# Fitting a nanobody to a cyclophilin-like fold protein

How should a binder cover a surface where aromatic rings lie among charged side chains? Burying a ring can be favorable, but taking water from a charge is costly unless a polar partner replaces it. A nanobody (VHH) meets this problem on a cyclophilin-like fold protein from Actinomycetes.

Target sequence: MVDVTLEEDNPTTRDLLTRLPTTLRLEEFAGREKIGYPSPGLIVEGSPGSDPEDGDLIYFTPWGNIGFYYDASGIDYSEKTIHLGSYDATPDQLAAFDDTDVTIEVVP

Starting nanobody: QLQLVESGGGLVQAGGSMRLSCAASGSSPNDIIGWHRQAPGKQRELVAAMRKDRYHYDDSVKGRFTISRDNTKNTVYLQMNSLKVEDTAVYYCARFKSMNLDVDYWGQGTQVTVSS

In silico complex, binder last:
């Protein structure tokens, strides 16, 4: 179990919240992030971009993926990288998510 | 080691078709490989990119260009149909370092010229 905090109130985070609980298939990309593809894609109009940092939860509009960044070094600001929030996980907790379904849900 | 070598550029009449090739030795299907173009006096702009079975196209080329990959040859293709004079540019193959489509390797480029 990984704690996620939605730190932003933007059209994208509001859309995500309406879908919870939801299940995503997570996979590893490039030694930098775990990615999953919500279906349908999240609402993006009106949501600002960001420069991702380690520990960020983001939505990247061109692929329609949620990303859990753990190595954002060398990744620049993009108007297409929508910041959703942050998460608290060790590398071992993240590694348990490779090629698995995870459920995102609101916890009391 | 990754190497990106473009080929297939040249002169073509408007309305015509052309296929560019990018020999991407040292790459894998998990890599994001794609194409940028740079018209004279303009910045390089993303044209298309792919990873596995996922594709992204710039709006200016949707429906006219198709990116594909032959994994047995480690080659990425850009099929360009219904070419317009505005498509004239140097086309660069690129590997991206992140899902954010930031580039870490550029090819040398191939000229595409569309004449009216």
């Amino acid at each position: 179990m990984v704690d996620v905090t939605l730190e932003e109130d933007n059209p994208t985070t509001r859309d995500l919240l309406t879908r919870l609980p939801t299940t995503l298939r997570l996979e590893e990309f490039a030694g930098r992030e775990k990615i999953g593809y919500p279906s349908p894609g999240l609402i993006v109009e009106g949501s600002p971009g960001s420069d991702p940092e380690d520990g960020d939860l983001i939505y990247f509009t061109p692929w329609g993926n949620i990303g859990f960044y753990y190595d954002a070094s060398g990744i620049d600001y993009s108007e297409k990288t929508i910041h959703l929030g942050s998460y608290d996980a060790t590398p071992d907790q993240l590694a348990a998510f490779d090629d698995t379904d995870v459920t995102i849900e609101v916890v009391p | 080691q990754l190497q990106l070598v473009e080929s297939g550029g040249g002169l073509v009449q408007a309305g015509g078709s052309m296929r560019l090739s990018c020999a991407a030795s040292g790459s894998s299907p998990n890599d994001i490989i794609g194409w940028h173009r740079q018209a004279p006096g303009k910045q390089r702009e993303l044209v298309a990119a792919m990873r596995k079975d996922r594709y992204h196209y710039d709006d200016s080329v949707k429906g006219r260009f198709t990116i594909s990959r032959d994994n047995t040859k480690n080659t990425v293709y850009l099929q360009m149909n219904s070419l317009k004079v505005e498509d004239t540019a140097v086309y660069y193959c690129a590997r991206f370092k992140s899902m954010n489509l930031d580039v870490d390797y550029w090819g040398q480029g191939t000229q595409v010229t569309v004449s009216s």

All structures and outcomes here are computed from models of the interface, not measured. Numbering is sequential along each chain rather than by an antibody scheme. Substitutions are always in the binder, and each variant is built on and compared with the running best, initially the starting nanobody.

## 1. M99R

Binder Met99, in the CDR3 loop, packs against target Phe29, Glu33, Ile35 and Trp63, with a backbone hydrogen bond to Trp63. Is there any binding penalty from M99R?

Prediction: Yes, a large one. The variant cannot be placed reliably, so its contacts are unknown. A charged group probably suits this largely nonpolar pocket poorly. Met99 stays.

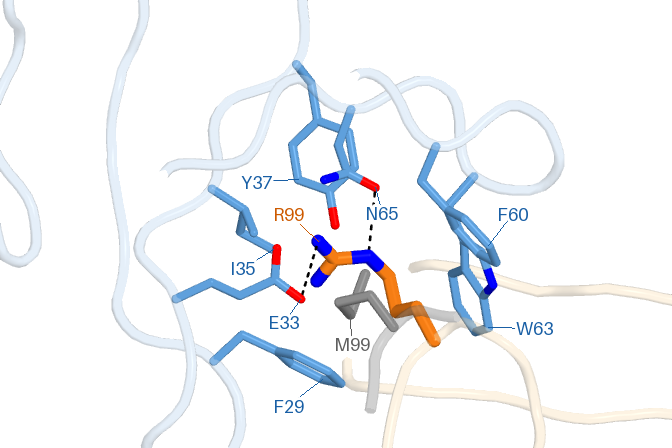
M99R, with the old side chain gray, the new one orange and target residues blue, including Phe29, Ile35 and Trp63. These views use one predicted model apiece and draw its polar contacts as dashes; some don't hold up in repeat predictions, and the text doesn't count them.

## 2. N100S

Binder Asn100, in CDR3, lies against target Phe60 and Ile75 and hydrogen-bonds to Tyr69 and Thr81. Is the N100S variant worse at binding than the running best?

Prediction: No, they are comparable. Serine keeps only the Phe60 contact, suggesting that asparagine's hydrogen bonds bring little net benefit. The substitution is not carried forward.

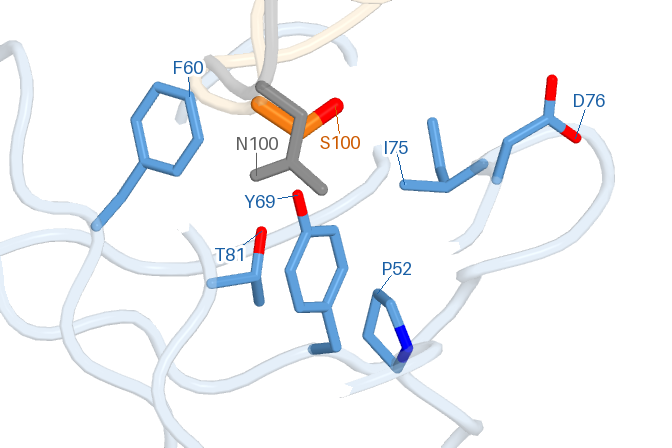
N100S near target Phe60, Tyr69, Ile75 and Thr81.

## 3. N100F/D102N

Binder Asn100 has the contacts just described, while Asp102, also in CDR3, sits near the like charge of target Asp76. Does N100F/D102N help or hurt?

Prediction: It hurts, and the pair is dropped. No dependable binding geometry emerges. A rigid ring may crowd position 100, but the two effects cannot be separated.

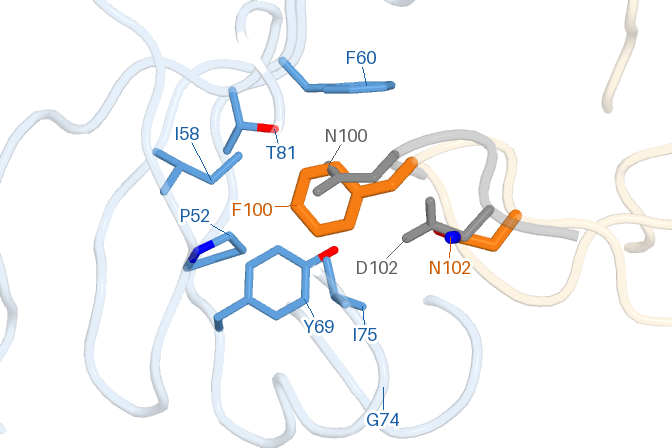
N100F/D102N with target Phe60, Tyr69, Gly74 and Ile75.

## 4. K97R

Binder Lys97, in CDR3, makes a backbone hydrogen bond to target Arg32 and also bonds to the backbone of target Gly74. Should the K97R variant bind worse than the running best?

Prediction: No, about the same. Arginine keeps both bonds and packs against Arg32, bringing positive charges together, while binder Asp102 no longer lies close to target Asp76. Gains and costs may cancel. Lys97 stays.

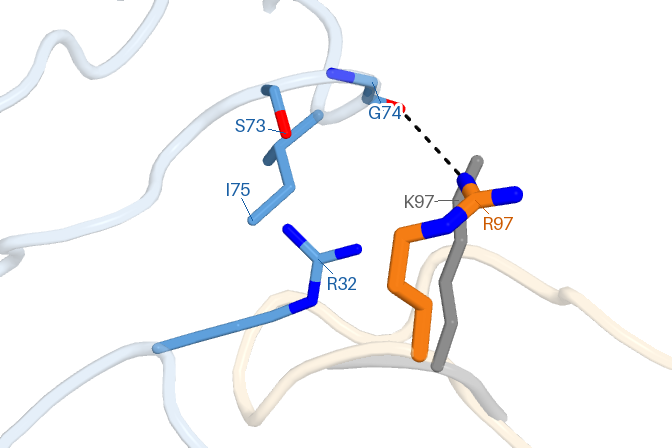
K97R beside target Arg32 and Gly74.

## 5. K97F/N100Q

Binder Lys97 hydrogen-bonds to target Arg32 and Gly74, and binder Asn100 to target Tyr69 and Thr81. Is K97F/N100Q a gain, a loss or a wash?

Prediction: A gain, making this the running best. Phe97 trades its position's hydrogen bonds for packing against Arg32 and Gly74. Gln100 packs against target Phe60, Tyr69 and Ile75 and keeps the Tyr69 bond. An uncharged ring beside arginine and a longer amide could each improve the fit, though this variant isolates neither.

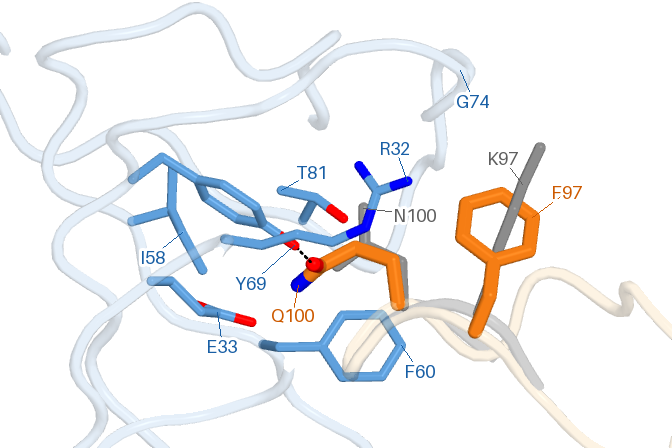
K97F/N100Q among target Arg32, Phe60, Tyr69 and Gly74.

## 6. F96S/D102N

Binder Phe96, in CDR3, only grazes target Phe29, and binder Asp102 lies near the negative charge of target Asp76. Does F96S/D102N reduce affinity?

Prediction: No, it raises the expected affinity, and both substitutions are carried forward. Ser96 still grazes Phe29, Asn102 brushes target Gly74, Ile75 and Asp76, and binder Phe97 gains a backbone hydrogen bond to target Arg32. Relief of charge repulsion, extra room for the loop, or both may be responsible.

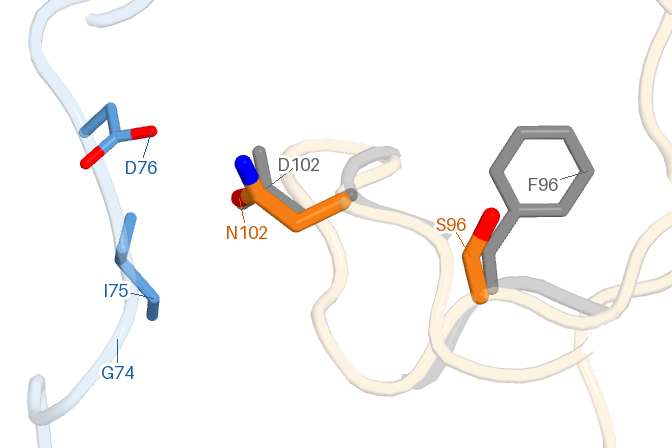
F96S/D102N with target Gly74, Ile75 and Asp76.

## 7. R54H

Binder Arg54, in CDR2, rests against target Tyr37 and Trp63. Does R54H carry any binding penalty?

Prediction: None; it is a bonus, and this variant becomes the running best. His54 touches the same two residues, so the contacts alone do not explain the gain. A compact ring may suit these aromatic neighbors better than a long, flexible chain.

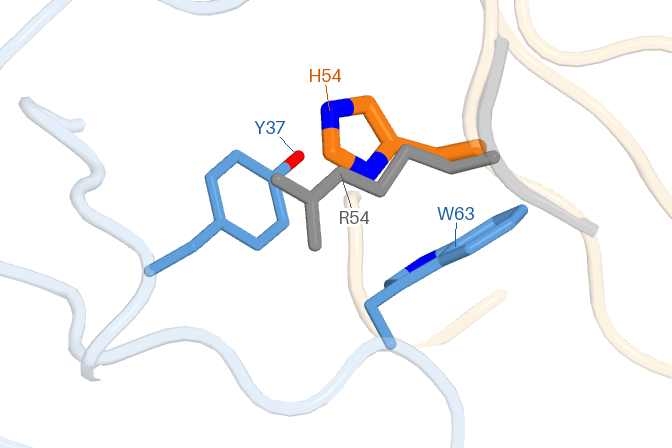
R54H against target Tyr37 and Trp63.

## 8. M99T

Binder Met99 sits among target Phe29, Glu33, Ile35 and Trp63. Is the M99T variant worse at binding than the running best?

Prediction: Yes, far worse. Threonine keeps the backbone bond to Trp63 but no longer packs against it, and adds hydrogen bonds to target Glu33 and Tyr69. Binder Gln100 gains a bond to target Thr81, while binder Asn102 loses one that it makes to target Asp76 in the running best. The new polar contacts apparently cannot replace methionine's nonpolar reach, so Met99 stays.

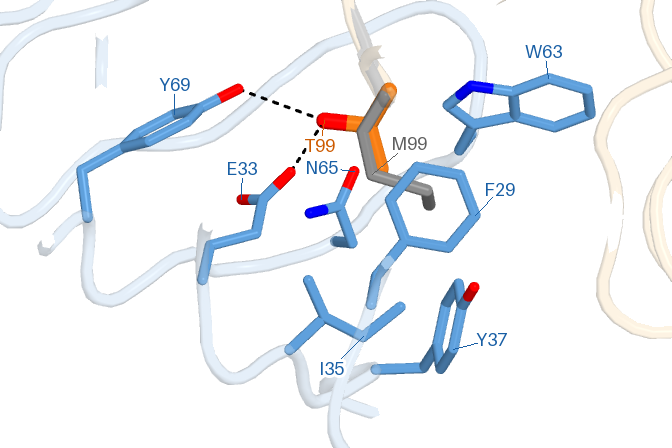
M99T among target Phe29, Glu33, Trp63 and Tyr69.

## 9. A49S/L101D

Binder Ala49, in CDR2, touches target Trp63, and binder Leu101, in CDR3, packs against target Phe60 and Trp63. Does A49S/L101D help or hurt?

Prediction: It hurts, and neither is kept. Ser49 retains its contact, but Asp101 loses Phe60 and scarcely reaches Trp63. Binder Gln100 leaves target Tyr69 to bond with Thr81 and the Asp76 backbone, and binder Asn102 loses its Asp76 bond. A carboxylate beside aromatic rings is the likelier cause, though serine may contribute.

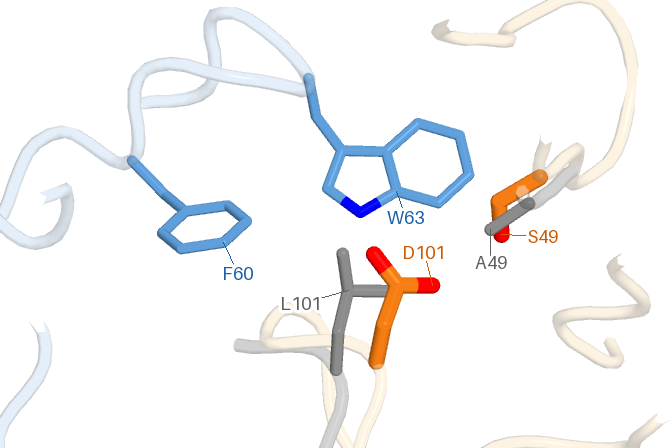
A49S/L101D near target Phe60 and Trp63.

## 10. I32M/F97E

Binder Ile32, in CDR1, contacts target Phe29 and Trp63, while binder Phe97 lies against target Arg32 and Gly74. Should the I32M/F97E variant bind worse than the running best?

Prediction: Yes, far worse, so it is set aside. Met32 keeps the same partners, and Glu97 exchanges packing for a salt bridge with target Arg32. Other CDR3 contacts shift, with binder Ser98 leaving target Ile75 and binder Gln100 bonding to target Thr81 instead of Tyr69. The salt bridge may not repay the disturbed packing, but Met32 could also be costly.

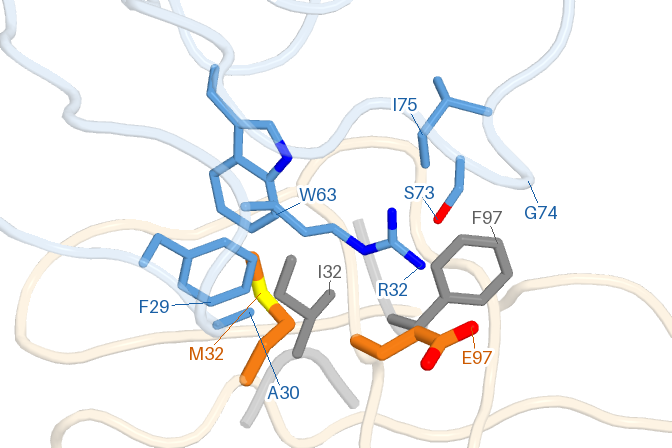
I32M/F97E with target Phe29, Arg32, Trp63 and Gly74.

## 11. M50R/H54M

In CDR2, binder Met50 hardly contacts target Trp63, whereas binder His54 packs against both it and target Tyr37. Is M50R/H54M a gain, a loss or a wash?

Prediction: A large loss, and the running best stands. Both positions keep their partners, leaving the result unexplained by contacts. Arginine might unsettle the binder around position 50, or position 54 might need its ring.

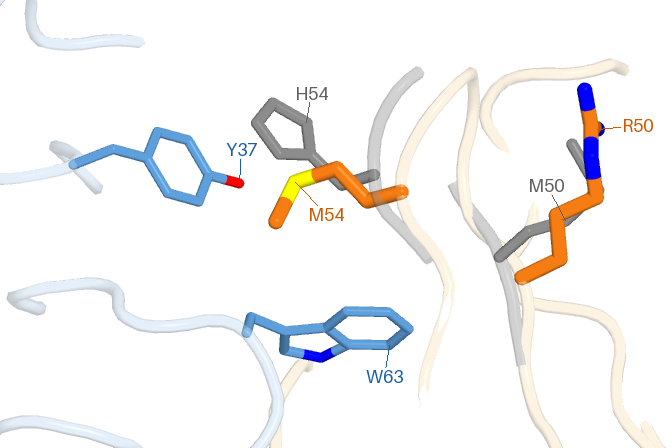
M50R/H54M with target Tyr37 and Trp63.

## 12. Y55V

Binder Tyr55, in CDR2, makes only glancing contact with target Pro62 and Trp63. Does Y55V reduce affinity?

Prediction: No, modelled affinity is about unchanged. Valine is equally peripheral, which suggests that this side chain contributes little to the interface. Tyr55 stays.

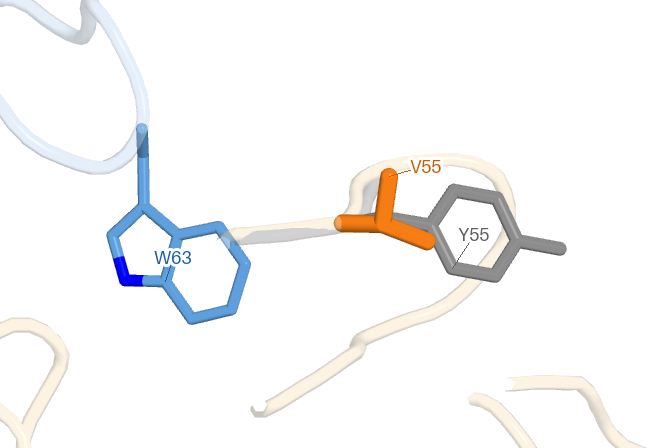
Y55V near target Trp63.

## 13. S96I

Binder Ser96 only skims target Phe29. Is there any binding penalty from S96I?

Prediction: Yes, a large one, so Ser96 stays. Ile96 has no persistent target contact. Binder Leu101 gains packing against target Pro62, while binder Asn102 loses its bond to target Asp76. The effect is probably indirect, with a bulkier, branched side chain altering the shape of CDR3.

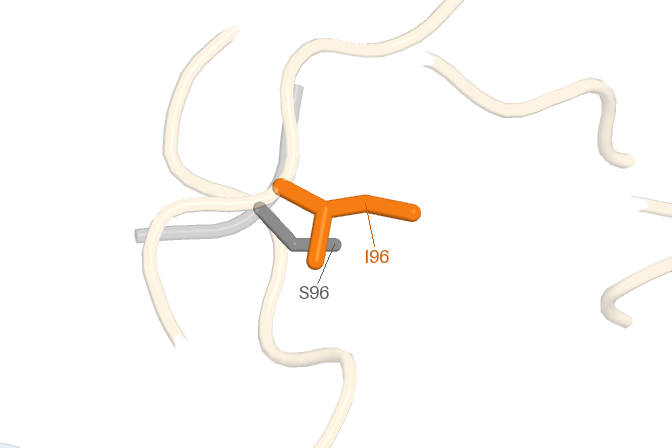
S96I, with no target residue close enough to be drawn.

## 14. Y55T/M99T

Binder Tyr55 brushes target Pro62 and Trp63, and binder Met99 packs against target Phe29, Glu33, Ile35 and Trp63. Is the Y55T/M99T variant worse at binding than the running best?

Prediction: Yes, far worse, and it is dropped. Thr55 remains peripheral. Thr99 again hydrogen-bonds to target Glu33 and Tyr69, but loses packing against Ile35 and Trp63. M99T alone gives a large loss, so it could well account for this one.

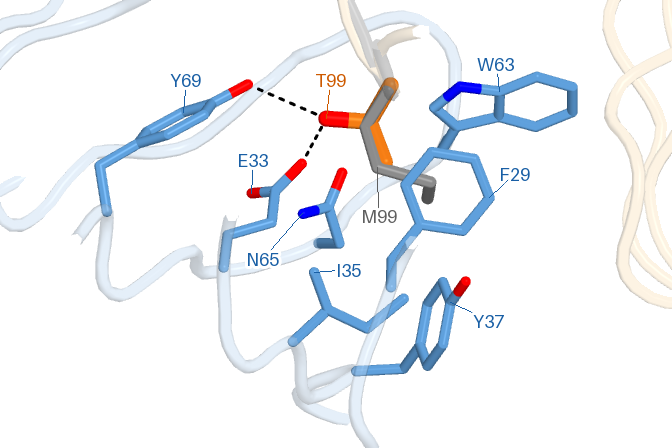
The M99T substitution of this pair, among target Phe29, Glu33, Ile35 and Trp63.

## 15. H54R/M99T

Binder His54 lies against target Tyr37 and Trp63, and binder Met99 occupies the neighboring pocket. Does H54R/M99T help or hurt?

Prediction: It hurts greatly, and neither is kept. Arg54 retains both aromatic partners, while Thr99 again gains polar bonds and gives up packing against target Ile35 and Trp63. Each substitution is unfavorable alone, judging from variants 7 and 8, so both probably contribute.

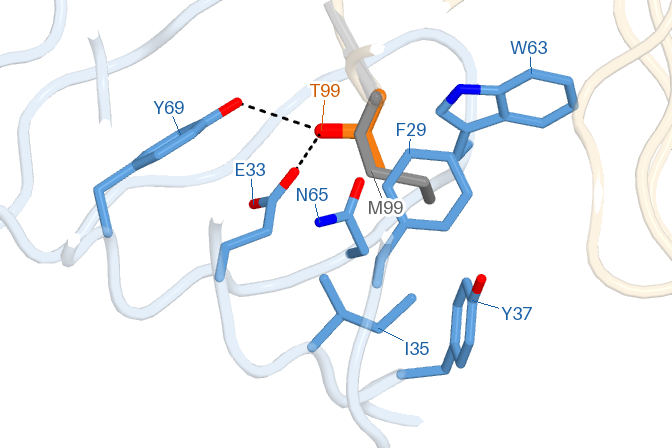
The M99T substitution of this pair, with target Ile35, Tyr37, Trp63 and Tyr69.

## 16. R51N/Q100V

Binder Arg51, in CDR2, forms a salt bridge with target Glu27 and rests on Phe29. Binder Gln100 contacts target Phe60, Tyr69, Ile75 and Thr81, hydrogen-bonding to Tyr69. Should the R51N/Q100V variant bind worse than the running best?

Prediction: Yes, far worse, so both residues stay as they are. The modelled complex is too uncertain to assign contacts. Asparagine cannot form a salt bridge and valine's side chain cannot hydrogen-bond, so either change could matter.

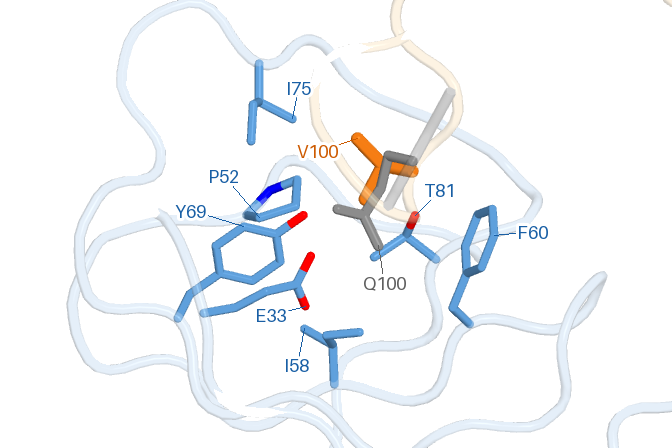
The Q100V substitution of this pair, near target Phe60, Tyr69, Ile75 and Thr81.

## 17. F97R

Binder Phe97 packs against target Arg32 and Gly74, with a backbone hydrogen bond to Arg32. Is F97R a gain, a loss or a wash?

Prediction: A loss, so Phe97 stays. Arginine keeps the backbone bond and Gly74 packing and adds a bond to Gly74's backbone, but replaces packing against Arg32 with a close like charge. Binder Ser98 also loses target Ile75, and binder Asn102 its bond to target Asp76. Repulsion and lost packing probably outweigh the added bond.

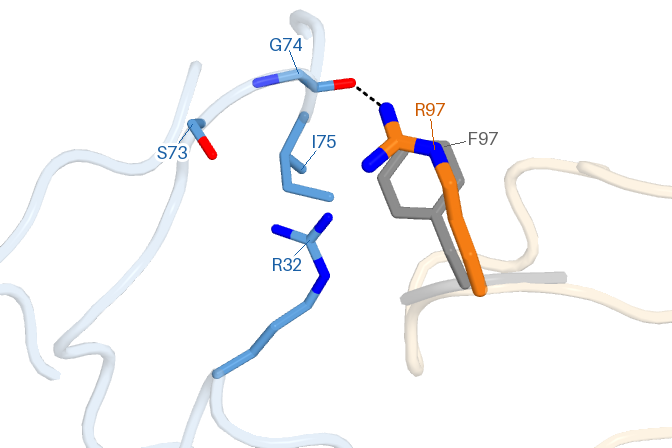
F97R beside target Arg32, Gly74 and Ile75.

## What this target wants from a binder

The best design overall is variant 7, carrying R54H/F96S/K97F/N100Q/D102N. It is predicted to bind far better than the start, and its interface is modelled with confidence.

Final nanobody: QLQLVESGGGLVQAGGSMRLSCAASGSSPNDIIGWHRQAPGKQRELVAAMRKDHYHYDDSVKGRFTISRDNTKNTVYLQMNSLKVEDTAVYYCARSFSMQLNVDYWGQGTQVTVSS

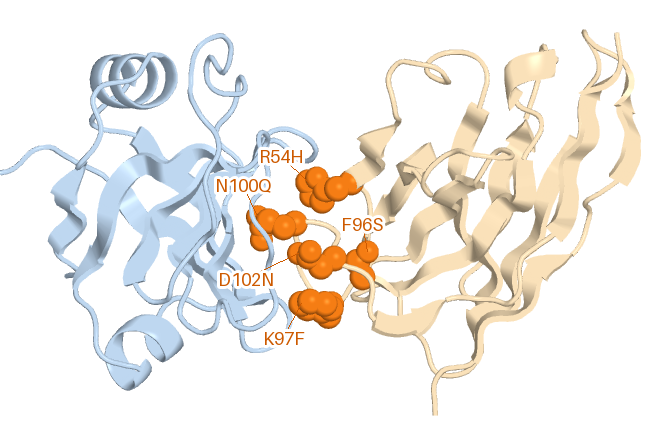
The final complex, with the target pale blue, the binder pale orange and side chains that differ from the start as orange spheres.

The predictions favor close packing around target Trp63, which binder Ile32, Ala49, His54, His56, Met99 and Leu101 all touch. The clearest preferences are a long, nonpolar methionine at 99 and histidine over arginine at 54. Leucine at 101 is supported only by a paired substitution.

Around this core, they favor an uncharged aromatic residue at binder position 97, facing target Arg32, and a small one at 96. The best model also pairs binder Gln100 with target Tyr69, binder Asn102 with target Asp76, and binder Arg51 and Lys52 with target Glu27, although their individual contributions are not isolated. Binder position 55 tolerates valine.

The predictions argue against charge or a short polar side chain at 99, branched bulk at 96, and probably charge at 97 or 101. Above all, they disfavor giving up packing on this surface for extra hydrogen bonds.